The site on this target, a response regulatory domain-containing protein from Actinomycetes, poses a mixed chemical problem. An exposed stretch of backbone offers hydrogen bonds, while the helices and loops around it interleave nonpolar side chains with polar and charged ones. A binder has to cover the nonpolar surface while compensating the polar groups for the water they lose.

Target sequence: MTMDAPHVLVVEDEQDVSNLLSQHLRGLGCRVDVAATGEGGMERAFADPPDLAIVDILLPGIDGREVIRRLRADDRTSGCRIAVFSVLDPQDLTDLAADAMLAKPFRRAAVAQLVDSFARRPEED

Starting minibinder, 69 residues: QFYENEYVRFFTEIDEKKNLVTFRAFHAKKGTLIMQLILKKNLPDGTPESIKRTREILLDDAIEEVKSQ

Predicted starting complex, target first:
């Protein structure tokens, strides 16, 4: 186990959903930041770049797809892994150059596998 | 890859063109989606063993979800 927990940013406007997802992530040992808007999510990500951003496509204000594009385009967050959080078709990954998709509704085991797939260090144990 | 029992229908699909692996589980009786997770195939260790391990974990979870209903 590393000294640093994986840092995960959750961008999701529905509080019940973000609370549950955050609970799962924190139970897995992650440090979790939450933003209820795309604008807030980008601000937090640029100030404290996460290891993984989980971004809802359907956000008020700036579209979650635009959030992903801006995170990808900015050097501060260019190393951040991105998972789409949506009920949408898998084709969204292809268009957005995202690293993963987690469907709604979600299960704790799927959240765990998502985190494990991105938080694994290149250094072999 | 397809697995089915009295509780679930479980698919593991590899799309080589898009470099993706999809894990998808349906309730065997109701036909409703239990979970879907899609990852780029080039996971950190990227091995068939890693995909198999993830499949087994998600399959077991889906079975337990149906049993709890």
């Amino acid at each position: 186990m590393t000294m640093d927990a994986p840092h995960v940013l959750v961008v999701e406007d529905e509080q019940d959903v973000s609370n549950l997802l955050s609970q799962h992530l924190r139970g897995l040992g992650c440090r979790v930041d939450v933003a209820a808007t795309g604008e807030g999510g980008m601000e937090r990500a640029f100030a404290d770049p996460p290891d993984l951003a989980i971004v809802d496509i359907l956000l008020p204000g700036i579209d979650g797809r635009e959030v992903i594009r801006r995170l990808r385009a900015d050097d501060r967050t260019s190393g951040c892994r991105i998972a789409v959080f949506s009920v949408l078709d898998p084709q969204d990954l292809t268009d957005l150059a995202a690293d993963a998709m987690l469907a709604k509704p979600f299960r704790r085991a799927a959240v765990a596998q998502l985190v494990d797939s991105f938080a694994r260090r290149p250094e072999e144990d | 890859q397809f697995y089915e029992n009295e509780y679930v229908r479980f698919f593991t699909e590899i799309d080589e063109k898009k470099n993706l692996v999809t894990f998808r589980a349906f309730h065997a009786k109701k036909g409703t989606l239990i979970m879907q997770l899609i990852l780029k195939k080039n996971l950190p260790d990227g091995t068939p063993e890693s995909i198999k391990r993830t499949r087994e974990i998600l399959l077991d979870d889906a079975i337990e979800e149906v049993k709890s209903q």

All structures and outcomes here are computed predictions, with no laboratory measurement behind them.

In the starting model, Gln36, Ile38 and Lys40 of the binder's fourth strand form backbone hydrogen bonds with target Ala103, Met101 and Asp99. The binder's helix lies against target Arg107 and the helix carrying Ala109, Ala110 and Gln113. Each design in the ranked series below is compared with the parent sequence, meaning the best so far, and its mutations are carried forward only if it ranks higher.

## Design 1: K18R

K18R probably leaves the binder holding the target about as tightly as before. In a binder loop, Lys18 only grazes target Thr94, whereas Arg18 packs against it. The charge is conserved and the added contact brings no evident benefit, so the parent sequence stays.

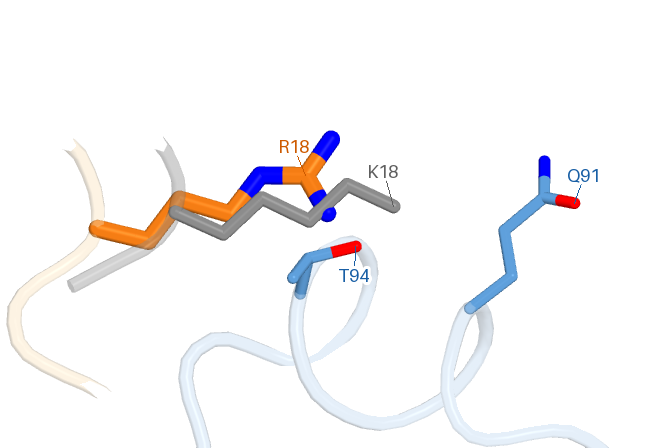
K18R beside target Gln91 and Thr94, with the old side chain in gray, the new one in orange and target residues in blue. Dashes in these pictures mark polar contacts in a single prediction; some don't hold up in repeat predictions, and the text doesn't count them.

## Design 2: L58V

Set against the parent sequence, L58V is predicted to underperform by a wide margin. Leu58 of the binder's helix rests on target Ala109, Ala110 and Gln113, and with valine the complex cannot be modelled reliably. Valine is shorter and less suited to a helix, so it may fail to fill the space over the two small alanines.

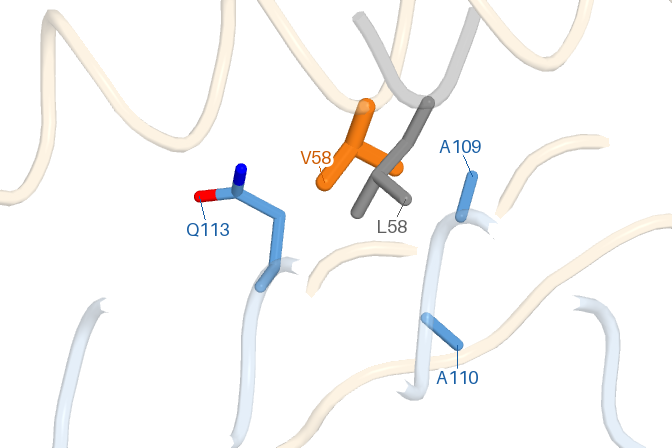
L58V with target Ala109, Ala110 and Gln113.

## Design 3: P44K+I57V

The computed outcome of P44K+I57V for target engagement is essentially no change. Binder loop residue Pro44 skims target Ser117 and Arg120, while Lys44 packs against Arg120 and hydrogen bonds to its backbone. In the binder's helix, Val57 meets target Gln113 as Ile57 does. The new contacts yield no net gain, and neither mutation is kept.

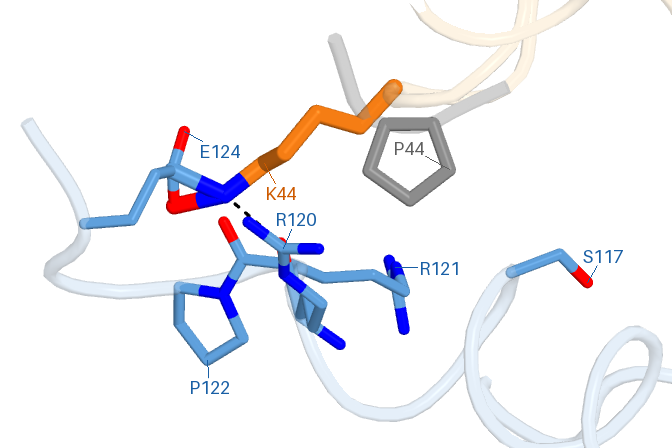
P44K near target Ser117, Arg120 and Arg121.

## Design 4: K40E

Carrying K40E, the binder is predicted to interact with the target more weakly than the parent sequence does. Both residues at this strand position make the backbone hydrogen bond to target Asp99. Lysine also lies against Asp99, whereas glutamate brings a second negative charge close to it, making repulsion the likely cost.

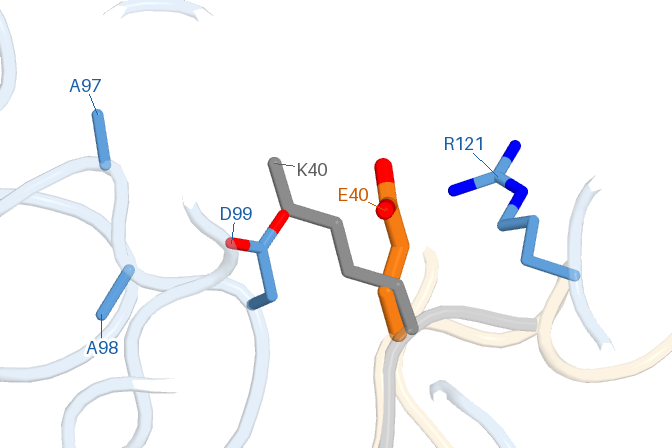
K40E beside target Ala97, Ala98 and Asp99.

## Design 5: L43V

With L43V, the binder is expected to hold the target about as tightly as before. Binder loop residue Leu43 brushes target Ser117, while Val43 settles against Ser117 and Phe118. Binder Lys40 also gains a salt bridge to target Asp99. These additions do not translate into a better rank, and leucine stays.

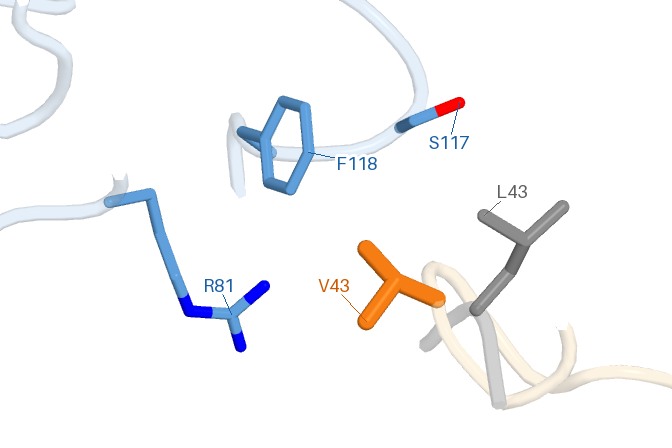
L43V with target Arg81, Ser117 and Phe118.

## Design 6: D61S

D61S falls below the parent sequence in the predicted ranking. Asp61, on the binder's helix, forms a salt bridge with target Arg107 and contacts Ala109. Serine is uncharged and scarcely reaches Ala109. On the binder's strand, Leu37 loses target Gln113, and Leu39 shifts from target Ser117 to Phe118. The missing charge pair is the simplest explanation.

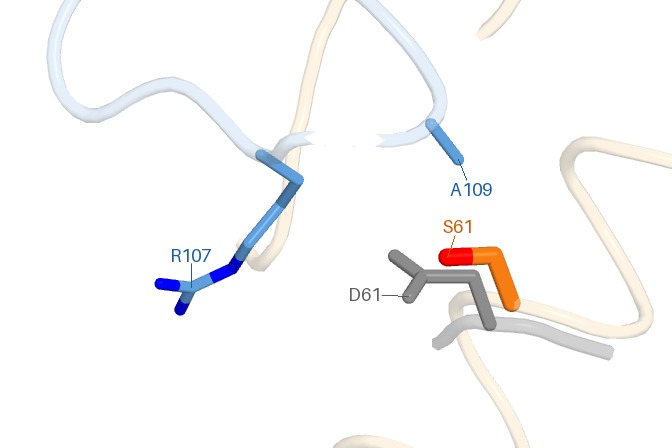
D61S opposite target Arg107 and Ala109.

## Design 7: R24Y+L43K

For R24Y+L43K, the predicted result is a large loss of engagement. In the parent sequence, Arg24 on the third strand and Leu43 in a loop make only glancing contact with target Pro90 and Ser117, respectively. The variant has no dependable placement on the target. Such light contacts do not explain the loss, and either mutation could be responsible.

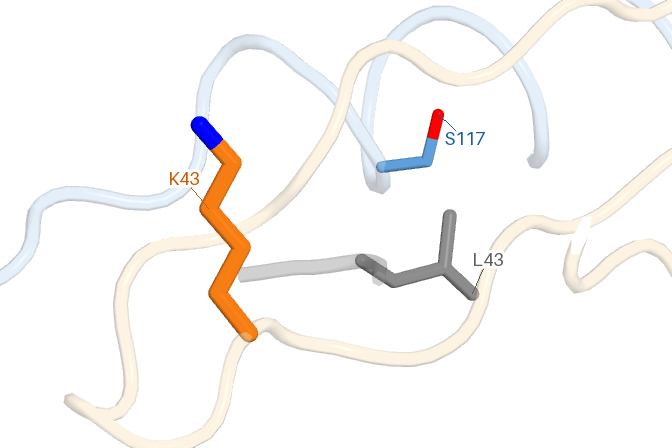
L43K near target Ser117, with the variant laid onto the pose of the parent sequence.

## Design 8: M35F+D61E

With M35F+D61E, the modelled interaction is far weaker than that of the parent sequence. Binder Met35, on the fourth strand, lies against target Arg107, and binder Asp61 pairs with the same arginine from the helix. No trustworthy arrangement emerges for the variant. A rigid ring or a longer acid may disturb the fit around Arg107, even though the charge is preserved.

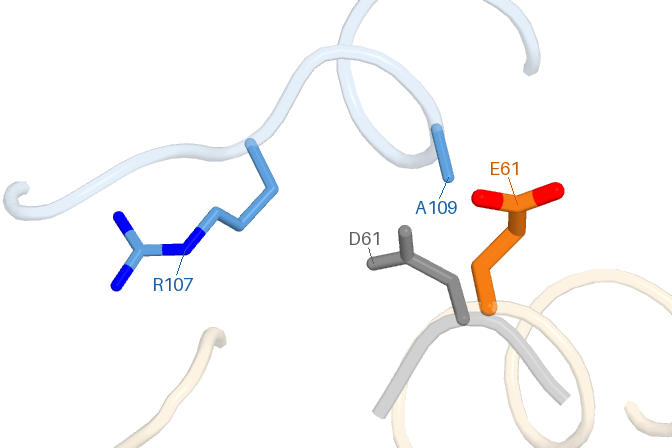
D61E with target Arg107 and Ala109.

## Design 9: K40N+G46V

K40N+G46V is predicted to leave the binder holding the target more tightly. On the binder's strand, Asn40 retains lysine's backbone hydrogen bond and packing with target Asp99. In the following loop, Gly46 has no consistent contact, but Val46 rests on target Ser117, and binder Leu43 now meets target Arg81 and Asp99. Better seating of the loop may account for the gain, although neither mutation is tested alone. Both enter the parent sequence.

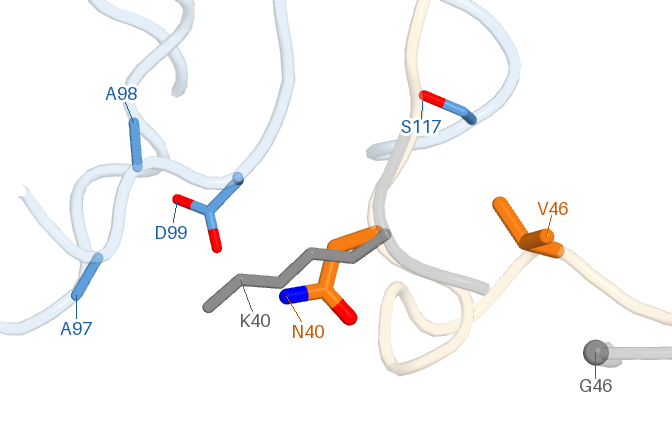
K40N+G46V with target Ala98, Asp99 and Ser117.

## Design 10: K18R+I38T

Set against the parent sequence, K18R+I38T is predicted to outperform it. Where binder Lys18 only grazes target Thr94, Arg18 packs against Thr94 and Gln91 and hydrogen bonds to the latter. On the binder's strand, Thr38 keeps the backbone bond to target Met101 and the contact with Leu93, but gives up isoleucine's packing against Pro90 and Met101. Binder Leu20 now reaches Pro90.

K18R alone is neutral in Design 1, so the smaller residue at 38 may let its neighbors approach the target, though the background sequence also differs. Both mutations are carried forward.

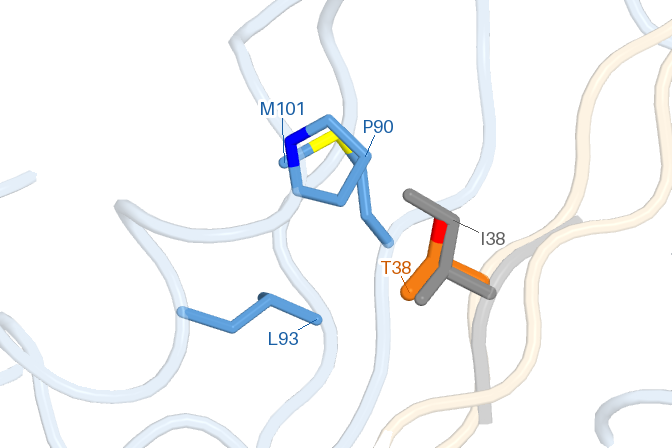
I38T among target Pro90, Leu93 and Met101.

## Design 11: L43I+D45E

The computed outcome of L43I+D45E for target engagement is a loss. In the binder's loop, Ile43 keeps leucine's contacts with target Arg81, Asp99 and Phe118. Glu45 touches target Ser117 as aspartate does and adds a salt bridge to Arg81. Elsewhere, target Pro90 exchanges binder Leu20 for Thr38, binder Leu39 moves from target Ser117 to Phe118, and binder Leu37 loses target Gln113. This rearrangement may cost more than the salt bridge returns.

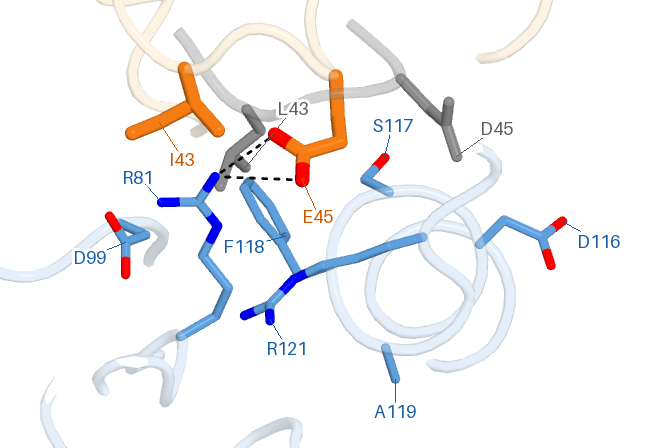
L43I+D45E with target Arg81, Asp99, Ser117 and Phe118.

## Design 12: D45Y

Carrying D45Y, the binder forms a stronger predicted interaction than the parent sequence does. Binder Asp45 contacts only target Ser117, whereas Tyr45 lies along Ser117, Phe118, Ala119 and Arg120 and makes a backbone hydrogen bond with Ser117. Binder Leu39, Leu43 and Pro44 gain contacts with target Leu114, Ser117 and Phe118, respectively. The broad aromatic side chain plausibly anchors the loop over the end of the target helix. D45Y joins the parent sequence.

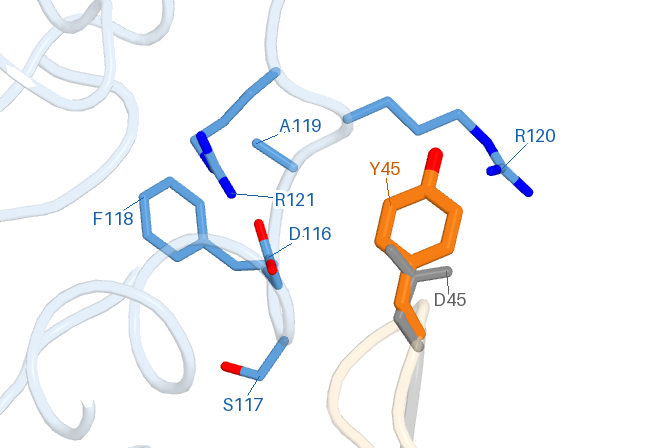
D45Y alongside target Ser117, Phe118, Ala119 and Arg120.

## Design 13: T38Y+Y45H

T38Y+Y45H is expected to leave the binder holding the target far less tightly. In the binder's loop, His45 preserves tyrosine's contacts. On the strand, Tyr38 keeps threonine's contacts and adds target Pro90, but binder Arg18 loses its packing against Pro90 and Gln91, and binder Leu20 also leaves Pro90. The ring at 38 may displace these neighbors, though a cost from histidine cannot be excluded.

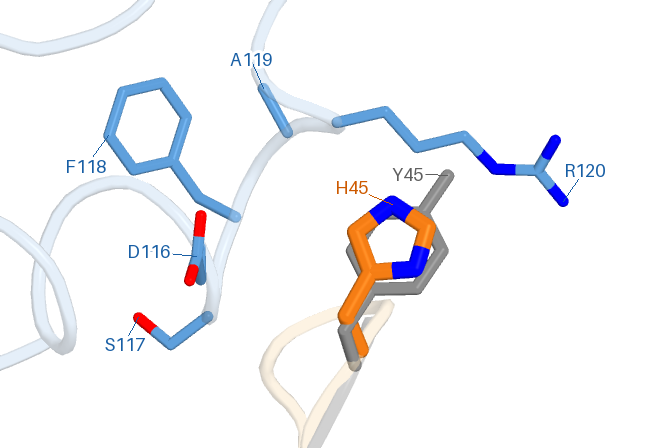
Y45H with target Ser117, Phe118, Ala119 and Arg120.

## Design 14: T54L

T54L stands far below the parent sequence in the predicted ranking. Thr54 of the binder's helix both touches target Gln113 and hydrogen bonds to it, while leucine can only touch it. Binder Leu37 gains target Leu102, and binder Arg18 loses target Pro90. The likely problem is a larger, nonpolar side chain that deprives the glutamine amide of a partner.

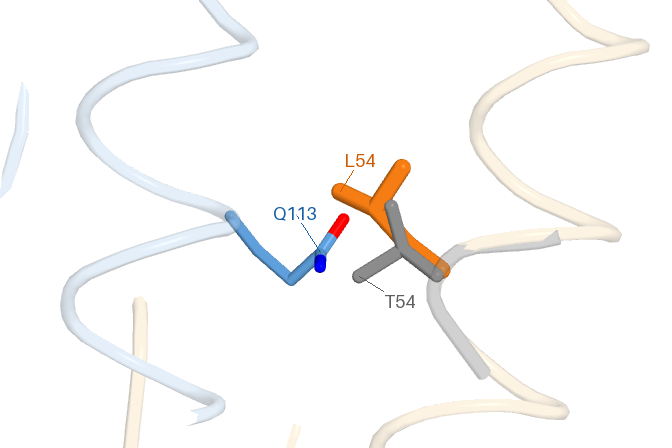
T54L facing target Gln113.

## Design 15: N40V

For N40V, the predicted result is poorer engagement of the target. Val40 on the binder's strand keeps asparagine's backbone hydrogen bond and packing with target Asp99, so the contacts do not explain the difference. A polar side chain may simply be a better neighbor for the carboxylate, provided it is not itself negative.

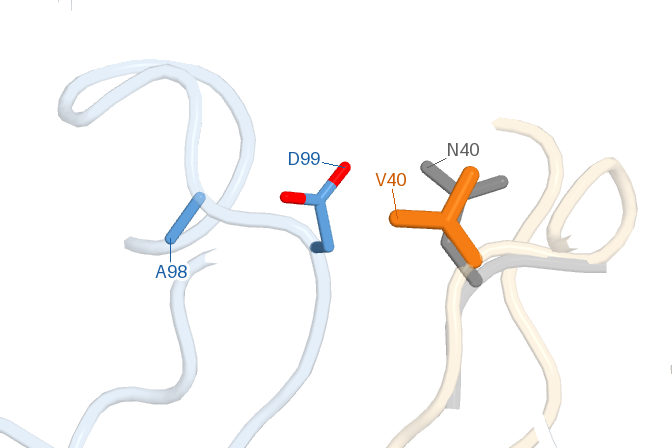
N40V beside target Ala98 and Asp99.

## Design 16: L37K+Y45L

With L37K+Y45L, the modelled interaction is much weaker than that of the parent sequence. Beforehand, binder Leu37 reaches from the strand to target Gln113, and binder Tyr45 covers target Ser117 through Arg120. The variant cannot be positioned with confidence. Placing a charge in a packed position and removing the loop's ring could each contribute.

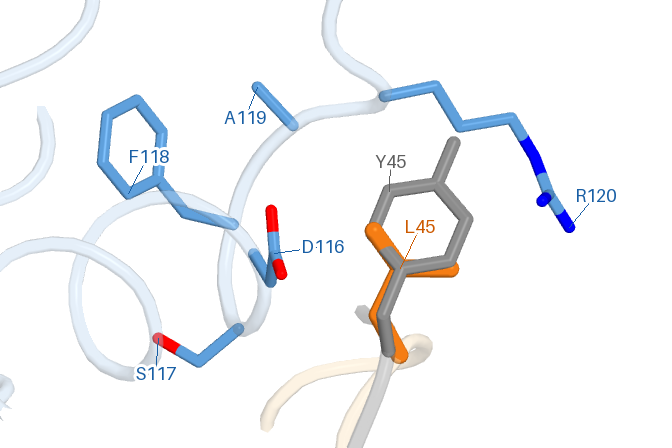
Y45L near target Asp116 through Arg120, with the variant superimposed on the pose of the parent sequence.

## Design 17: T38W+V46L

T38W+V46L probably loosens the binder's hold on the target greatly. Binder Trp38 keeps the backbone bond to target Met101, but leaves Leu93 and lies along Ala98 through Met101. Binder Arg18 and Leu20 lose the same packing as in Design 13, while loop residue Leu46 meets target Ser117 as valine does. The repeated pattern suggests excess bulk at 38, although neither design isolates it.

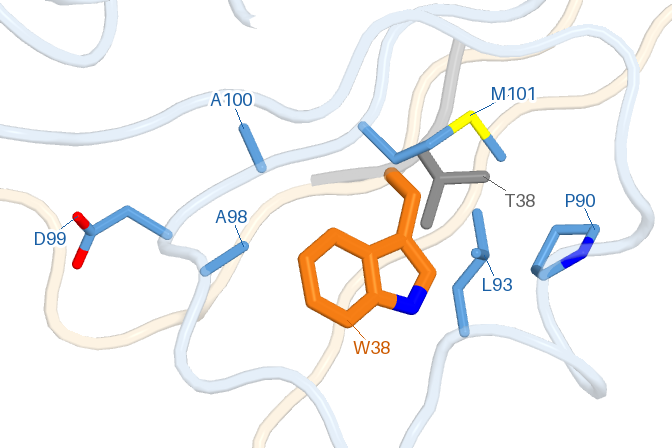
T38W with target Pro90, Leu93 and Ala98 through Met101.

## Design 18: P44L+Y45V

Set against the parent sequence, P44L+Y45V is predicted to underperform severely. In the binder's loop, Leu44 adds target Ser117 to proline's contact with Phe118. Val45 retains the backbone bond to Ser117 but none of tyrosine's packing. Binder Arg18, Leu39 and Leu43 lose target Pro90, Leu114 and Ser117, respectively, while binder Leu37 gains Leu102. Lost aromatic coverage is a plausible cause, and removing proline may also slacken the loop.

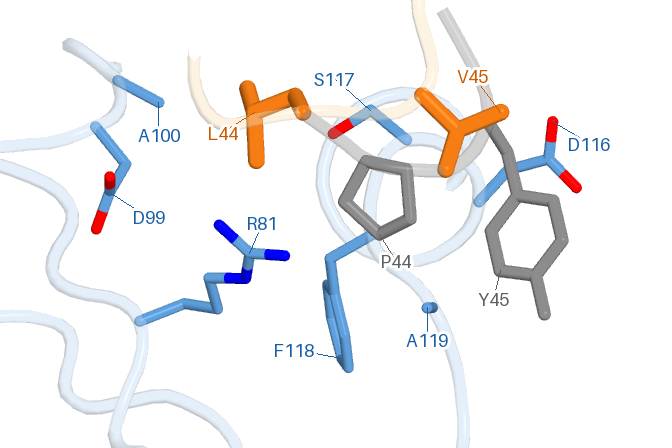
P44L+Y45V with target Arg81, Asp99, Ser117, Phe118 and Ala119.

## The resulting binder and its interface

The best sequence overall is Design 12, which carries K18R+I38T+K40N+D45Y+G46V. It ranks far above the starting binder, and its interface is predicted with confidence.

Final sequence: QFYENEYVRFFTEIDEKRNLVTFRAFHAKKGTLIMQLTLNKNLPYVTPESIKRTREILLDDAIEEVKSQ

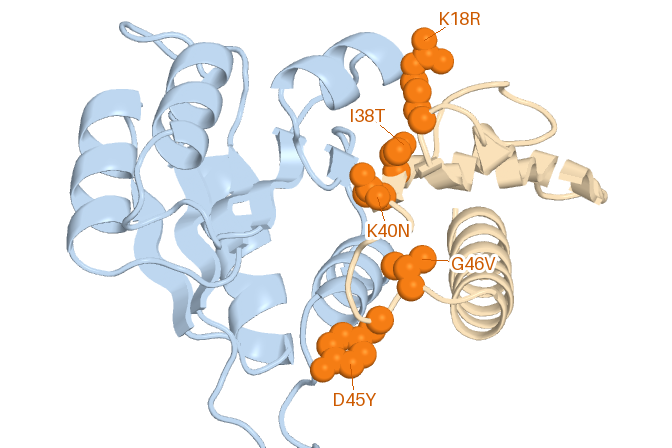
The whole final complex, with the target in pale blue, the binder in pale orange and side chains that differ from the start as orange spheres.

The predictions favor a binder strand whose positions 36, 38 and 40 pair with the backbone of target Ala103, Met101 and Asp99. They prefer a compact residue such as threonine at 38, accompanied by binder Arg18 and Leu20 against target Pro90, Gln91 and Leu93. Position 40 suits a polar, non-acidic residue such as asparagine, while binder Met35, Leu37 and Leu39 supply nonpolar packing.

On the binder's helix, the favored residues are a hydrogen-bonding threonine at 54 for target Gln113, leucine at 58 over target Ala109 and Ala110, and aspartate at 61, which joins binder Glu65 in pairing with target Arg107. In the binder's loop, the preference is for tyrosine at 45 across target Ser117 through Arg120, flanked by Leu43, Pro44 and Val46.

Single mutations argue against glutamate or valine at 40, leucine at 54, valine at 58 and serine at 61. With less certainty, because the evidence comes from paired mutations, the predictions also disfavor large aromatic residues at 38, lysine at 37 or 43, replacement of Tyr45, and larger side chains around target Arg107. Added contacts alone are a poor guide, since several designs gain them without ranking higher.